Tuning a nanobody against a DUF6491 family protein

The target is a DUF6491 family protein from Kordiimonas, and the sequence used here may be just one domain of it. The binder is a 112-residue nanobody. Every structure and every statement about binding below comes from computation, not experiment.

Target sequence: MMKALGTALVSCALVATAAAASDKGRDPEKVTKELAKYEQTGETKACIKVSRIRNTKVLDDYTIIFNGRNKTSYLVNLENRCHGLGFEESIAYTVRAGSLCRSDIFSVINRGGGFIRSTCGFASFEVMKKLPKDQQKNQPAQSE

Starting nanobody: EVQLVESGGGLVQAGGSLRLSCVASGITFRNGALAWYRQPPGNERDWVATILRSIQMYADSVKGRFTVSRDNAKNTLYLQMNSLEPEDTATYYCWDLDNDIWGQGTLVTVSS

Folding the sequences together gives this model.
Amino acid sequence: MMKALGTALVSCALVATAAAASDKGRDPEKVTKELAKYEQTGETKACIKVSRIRNTKVLDDYTIIFNGRNKTSYLVNLENRCHGLGFEESIAYTVRAGSLCRSDIFSVINRGGGFIRSTCGFASFEVMKKLPKDQQKNQPAQSE
Amino acid sequence: EVQLVESGGGLVQAGGSLRLSCVASGITFRNGALAWYRQPPGNERDWVATILRSIQMYADSVKGRFTVSRDNAKNTLYLQMNSLEPEDTATYYCWDLDNDIWGQGTLVTVSS
């Protein structure tokens, strides 16, 4: 003799509303603080010579700075999100005739295992010069 | 005393335009970064746009519709907002990143 007492367990699917930044992969504060150190020259290059690059800073999924000699740096603003770039901060690329050019492919390298996370294309290189420290910020006005 | 005061908010229909202003006192806008943020009702403050000398950066959700600019002679930061949508409804704040000073905000309401 079967009597079914059904206890209905209502499973509420928890919709995790992530308090996500509205622009995934962007870090506007980090980018702004770093860019404040430089002045744009207005010059844009399709290619730069790799021998002029001293180091590379990755700021977020869209923004790379190549620091060069003589206080010259090159800003790359990617057109599309490069997934993992800001987290891994590690890239690899093939150099052609000593140059790195717009639209050349680079790989985002996992910092733990060294495998490729994603592949992305460079944008143009915006030439910057490092500013003297006293010119990098807004400053409060003072009476004289 | 450094102060930032936003103005230009109001009620507008979707597809409309508004221009926000942020006037500074006690500081001279020269080389440093200035930004617009917005806080939708019941939500966290979100980045909208930054201007740093000649560099203009935009959140993806506003790119192509909003334009940030500055007039250093007037110590004023602007945000031109075009093609407004209900999702743009928020209190808009200007921010001096270097001095970590916020304005009081100006409310923008976009109705359908």

Residues are numbered sequentially along each chain, not by an antibody scheme. The site centres on a target helix running through P28, E29, T32, L35 and A36, flanked by D23 and R26 on one side and strand residues Y38 and Q40 on the other. The nanobody's CDR2 and CDR3 lie against the helix, its framework meets D23 and R26, and CDR1 reaches the target's tail around N138. Each design is built on the best so far, the incumbent, and compared with it.

The first design combines G26V, A33S, M57S and A59R. Once these changes are made, the binder is predicted to bind far more loosely. All four original residues only graze the target, with M57 near the helix and A59 near target D23. The variant has no reliable pose, so the cause cannot be traced.

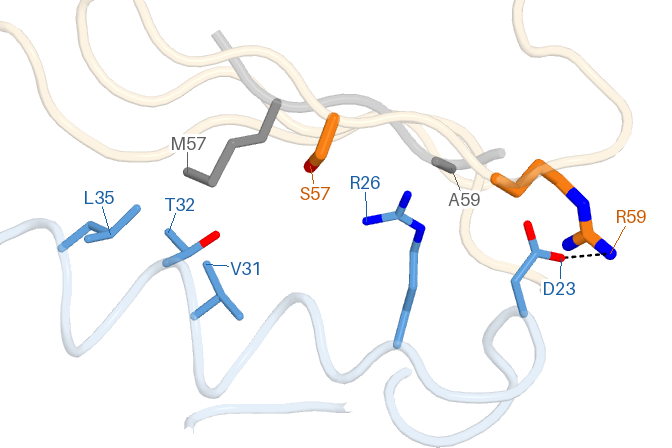
M57S and A59R near target D23, R26, V31, T32 and L35, with old side chains gray, new ones orange and target residues blue. In every panel, a dashed line is a polar contact in that particular model; the description keeps to bonds found in a majority of the models.

G32N, in CDR1, weakens predicted binding. The glycine's backbone hydrogen-bonds to target N138, whereas the asparagine makes no lasting contact. The pose shifts, and binder R53, D96 and D98 lose contacts with target L131, N138 and K137, respectively. A side chain here may disturb how the tail sits.

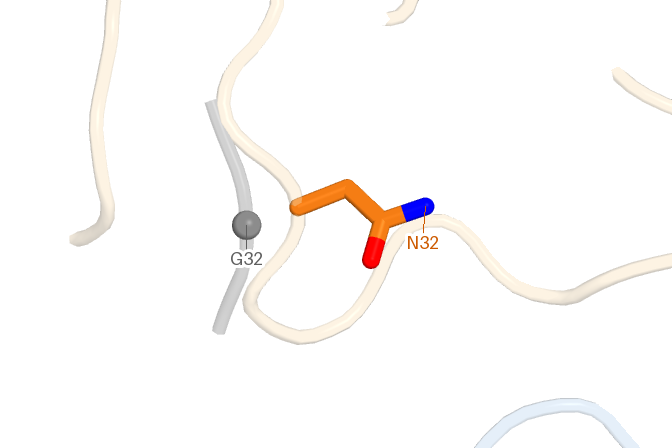
G32N, with the old binder laid onto the new pose and no target residue close enough to draw.

Together, A33L, L34F, T50R and I55G may render the binder far less potent, the prediction suggests. In CDR2, T50 rests on target T32, and I55 on L35 and Q40, while binder A33 and L34 are peripheral. Arginine could crowd the helix and glycine gives up a greasy side chain, but with no trustworthy pose these remain guesses.

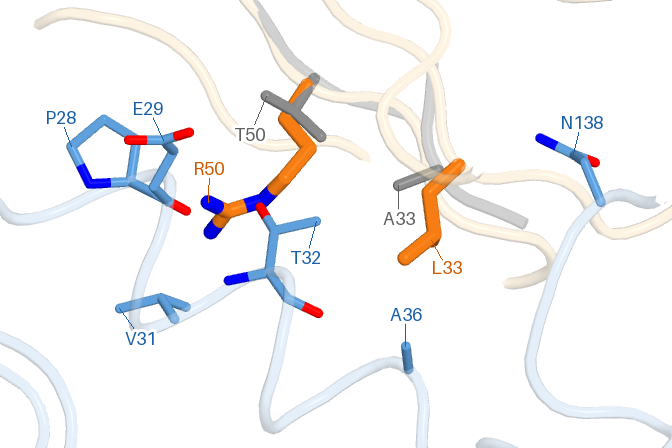
T50R and A33L, laid onto the earlier pose, near target P28, E29, V31, T32, A36 and N138.

R53Y, in CDR2, pushes predicted binding sharply downward. The arginine hydrogen-bonds to the backbone of target L35, A36 and Y38, and leans on A36 and L131. Tyrosine instead lies against E39 and Q40. Arginine's several hydrogen-bond donors suit the carbonyls exposed at a helix end, and the new packing, here and elsewhere, apparently cannot replace them. The starting nanobody remains the incumbent.

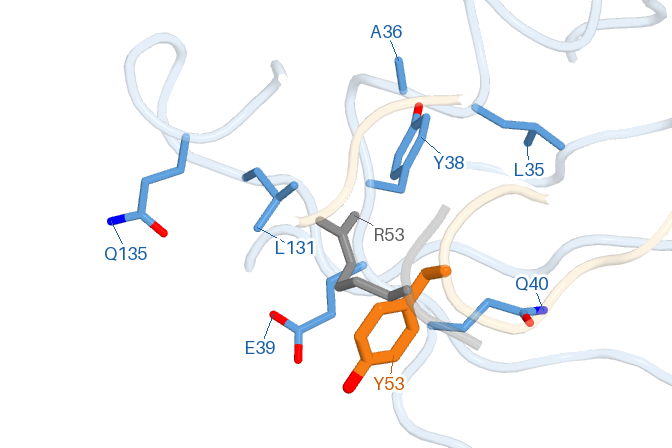
R53Y beside target L35, A36, Y38, E39, Q40 and L131.

As a result of L97Q, in CDR3, predicted affinity increases. Leucine simply rests on target T32 and K33. Glutamine packs against E29 and hydrogen-bonds to both its backbone and T32, so an amide seems to suit this polar patch better. Binder A33 and L52 gain contact with T32, and M57 with P28, although R53 leaves L131. This design becomes the incumbent.

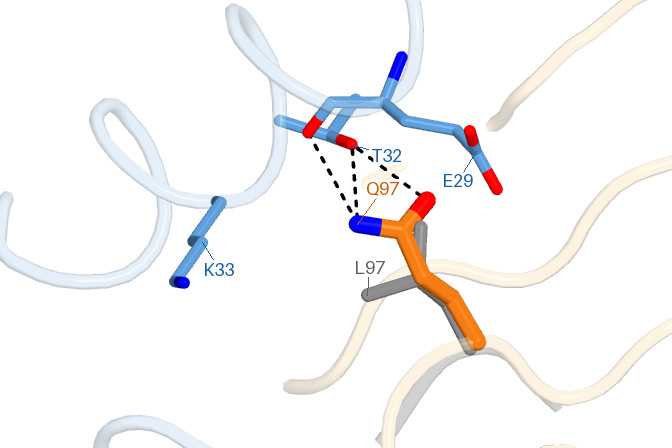
L97Q beside target E29, T32 and K33.

With N31E, L52S, Y58Q and Q97T in place, the binder is expected to hold the target far more loosely. N31 hydrogen-bonds to the backbone of target Q135, L52 covers T32, L35 and A36, and Y58 only brushes R26. Serine would cover less of the helix, and threonine may be too short for Q97's hydrogen bonds. No dependable pose emerges to test either idea.

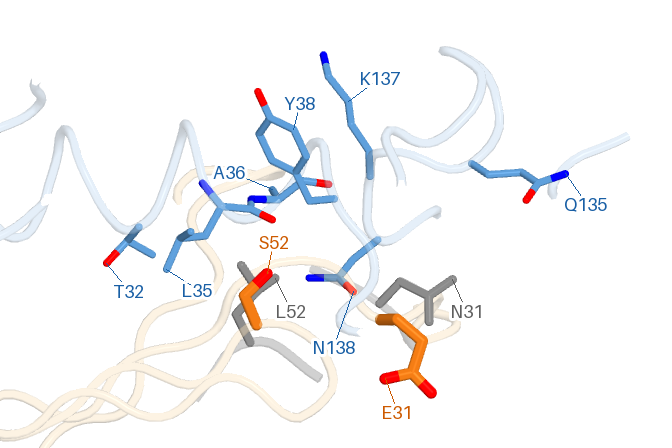
L52S and N31E near target T32, L35, A36, Q135 and N138.

I55F, in CDR2, strengthens predicted binding. Isoleucine reaches only target L35 and Q40, while phenylalanine also reaches E39, L75 and M128. The broad ring probably buries more of the hydrophobic patch where helix meets strands. Binder S54 gains a hydrogen bond to Q40 and R53 returns to L131, though M57 leaves P28. The incumbent now carries I55F and L97Q.

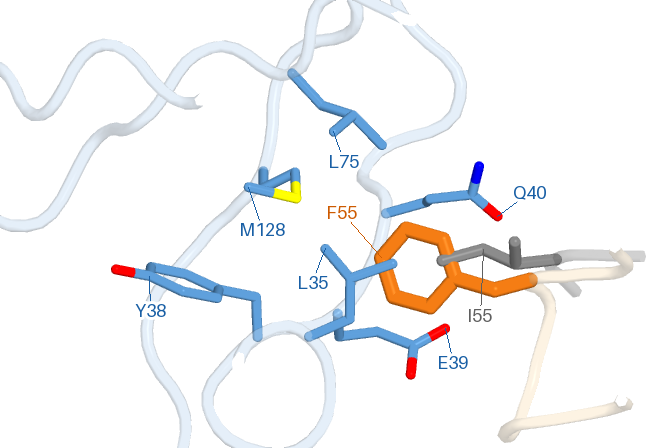
I55F among target L35, Y38, E39, Q40, L75 and M128.

G26V, L52Q, F55S and D98Q leave the modelled binder far less potent than the incumbent. G26 and D98 hydrogen-bond to the tail's backbone at A141 and N138, while L52 and F55 both cover target L35. Turning two hydrophobic contacts polar is a plausible cause, but the variant cannot be placed with confidence.

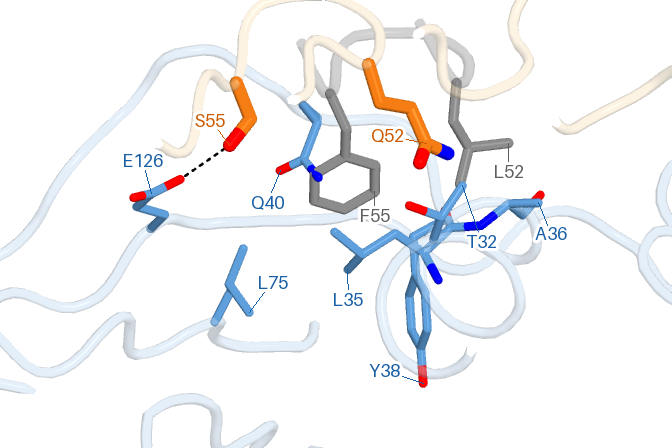
F55S and L52Q near target T32, L35, A36, Y38, Q40 and L75.

The set G26L, R53Y, F55G and M57D drives computed binding steeply down. It repeats R53Y, already costly alone, removes the ring at 55, and puts a charge where M57 rests on target V31 and T32. It also alters the glycine that pairs with A141. The pose is too uncertain to apportion blame.

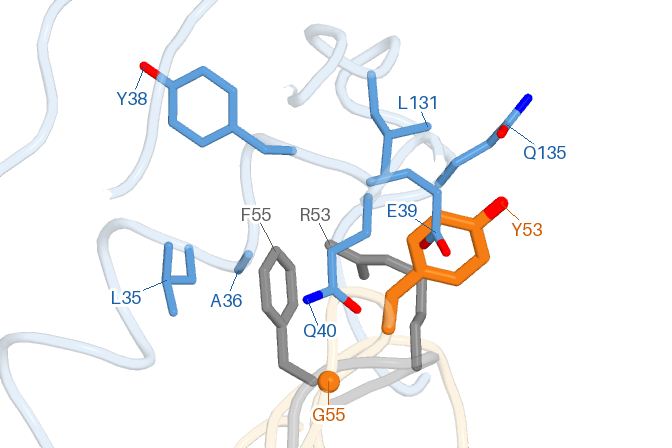
R53Y and F55G, laid onto the earlier pose, near target L35, A36, Y38, E39 and Q40.

Following T28L, G32D, Q56I and D100K, predicted affinity rises. In CDR3, D100 has no steady contact, but the lysine replacing it forms a salt bridge with target E29. Position 56 stays off the interface, and positions 28 and 32 give up backbone hydrogen bonds to Q139 and N138. As the pose shifts, CDR1 loses further tail contacts, while binder W47, M57 and D60 gain packing on R26, P28 and Y62, respectively.

The salt bridge is an attractive explanation, but it is not tested alone. Since G32N also loses the N138 bond and fares worse, the worth of that bond may depend on the rest of the interface. All four changes pass into the incumbent.

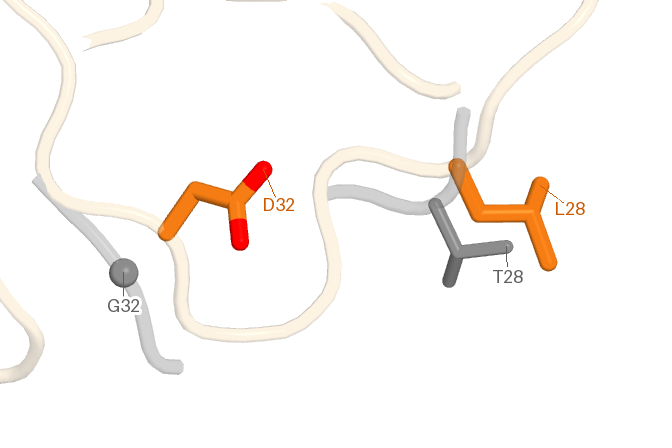
G32D and T28L, with the old binder laid onto the new pose and no target residue close enough to draw.

Once R53F is introduced, the binder is predicted to bind more loosely. Arginine's hydrogen bonds to the backbone of target L35 and Y38 disappear, and phenylalanine finds no stable contact. The pose moves and binder K100 loses E29. As with tyrosine, a ring seems a poor substitute for arginine's donors.

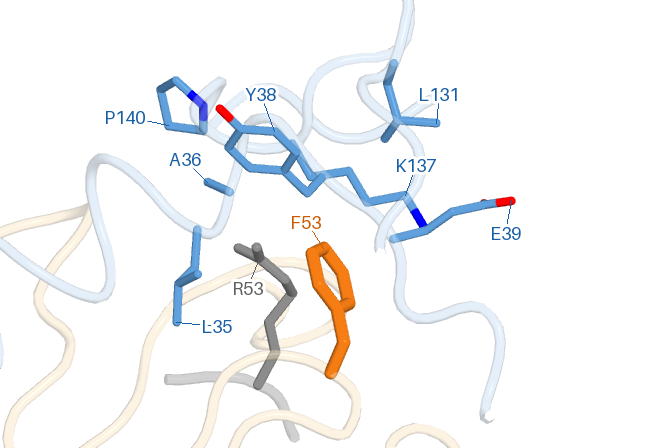
R53F near target L35, A36, Y38, E39 and L131.

The combination T50V, L52Y, F55E and Q97N greatly weakens predicted binding. All four original residues touch the helix. Valine removes a hydroxyl beside target T32, tyrosine adds bulk over L35 and A36, glutamate brings charge to the hydrophobic patch, and asparagine shortens the reach to E29. Any of these could matter, and no credible pose separates them.

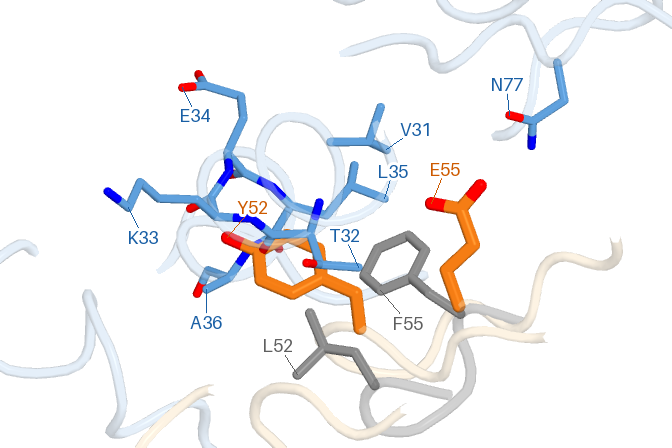
F55E and L52Y, laid onto the earlier pose, near target V31, T32, K33, L35 and A36.

L52I, in CDR2, is expected to make the binder less potent. Isoleucine keeps target T32 and A36 but misses L35. Binder R53 gains contact with A36, yet D60 loses its packing on Y62 and K100 its salt bridge. The two side chains are isomers, so shape probably matters: leucine branches farther from the backbone and may fit the helix better.

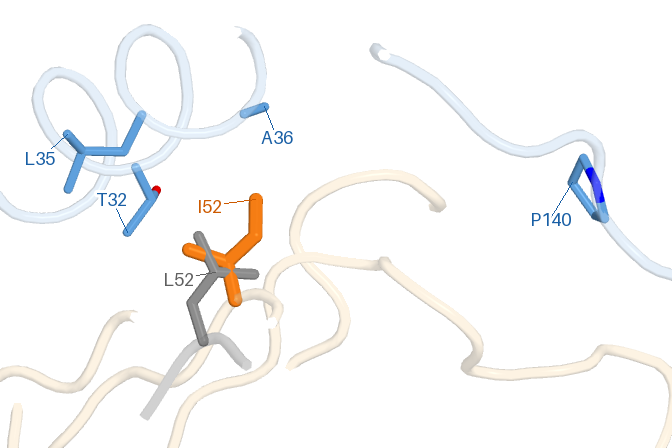
L52I beside target T32, L35 and A36.

L52E, R53I, S54G and D98H send predicted binding far lower. They replace the leucine on the helix with a charge, remove the side chains that hydrogen-bond to the target backbone and Q40, and alter a contact with N138. Without a reliable pose, their separate effects are unknown.

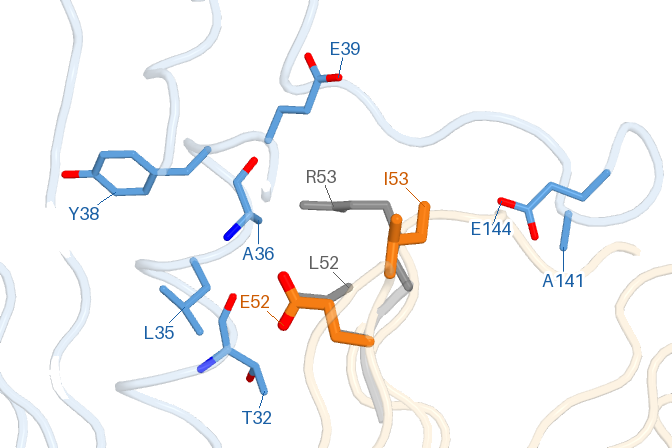
L52E and R53I near target T32, L35, A36, Y38 and E39.

With the reversion F55I, computed affinity decreases. Isoleucine keeps target L35 and Q40 but loses Y38, L75, M128 and a backbone hydrogen bond to Q40. The pose shifts, costing R53 its bond to L35 and K100 its bridge to E29. Phenylalanine thus outperforms isoleucine in two different backgrounds.

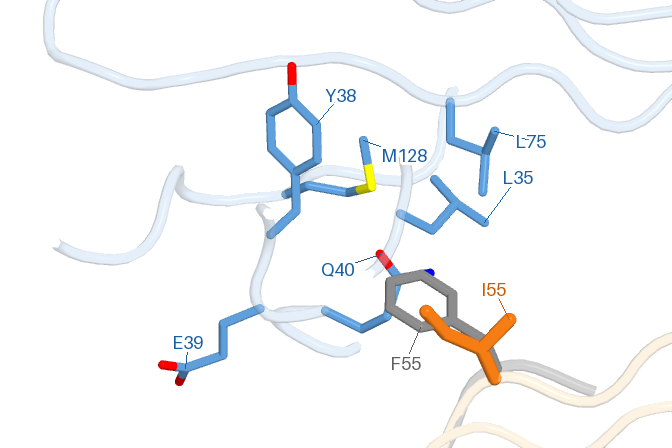
F55I among target L35, Y38, Q40, L75 and M128.

Once F55S is made alone, the modelled binder grips far more loosely. Serine hydrogen-bonds to target Q40, but all the ring's packing is gone and the pose shifts. The order of phenylalanine, isoleucine, then serine suggests that hydrophobic coverage matters more here than one polar bond.

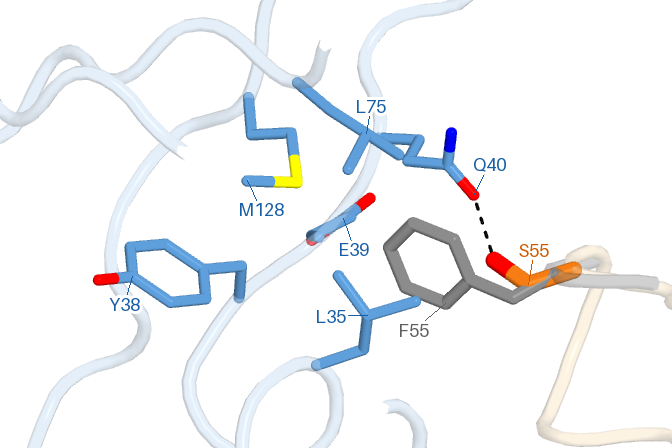
F55S among target L35, Y38, Q40, L75 and M128.

The best design is the tenth, carrying T28L, G32D, I55F, Q56I, L97Q and D100K. It is predicted to bind far better than the starting nanobody, and its interface is modelled with confidence.

Final nanobody: EVQLVESGGGLVQAGGSLRLSCVASGILFRNDALAWYRQPPGNERDWVATILRSFIMYADSVKGRFTVSRDNAKNTLYLQMNSLEPEDTATYYCWDQDNKIWGQGTLVTVSS

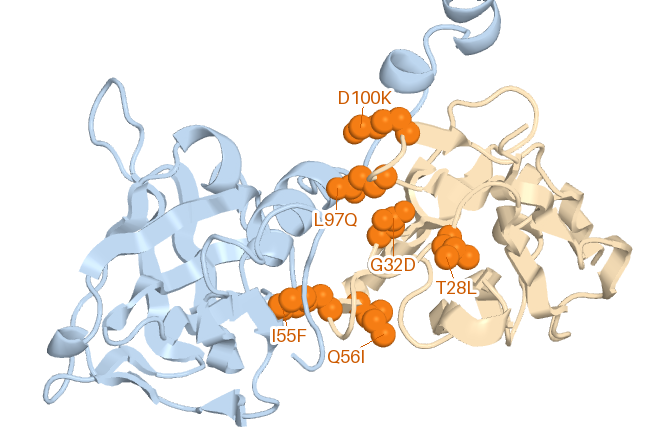
The whole final complex, with the target pale blue, the binder pale orange and side chains that differ from the start as orange spheres.

Against this target, the predictions favor a binder that grips the helix and neighboring strands through CDR2 and CDR3. They favor leucine at binder position 52 across target T32, L35 and A36, arginine at 53 for the backbone at the helix end, and phenylalanine at 55 on the patch of L35, Y38, L75 and M128. Glutamine at 97 suits E29 and T32, and lysine at 100 pairs with E29, though its benefit is only inferred. Framework W47 and D60 add contacts around target D23 and R26 but are never varied, while CDR1's hold on the tail appears dispensable in the final pose. The predictions disfavor aromatic rings at 53, isoleucine at 52, smaller or polar residues at 55, and replacing several helix-facing residues at once.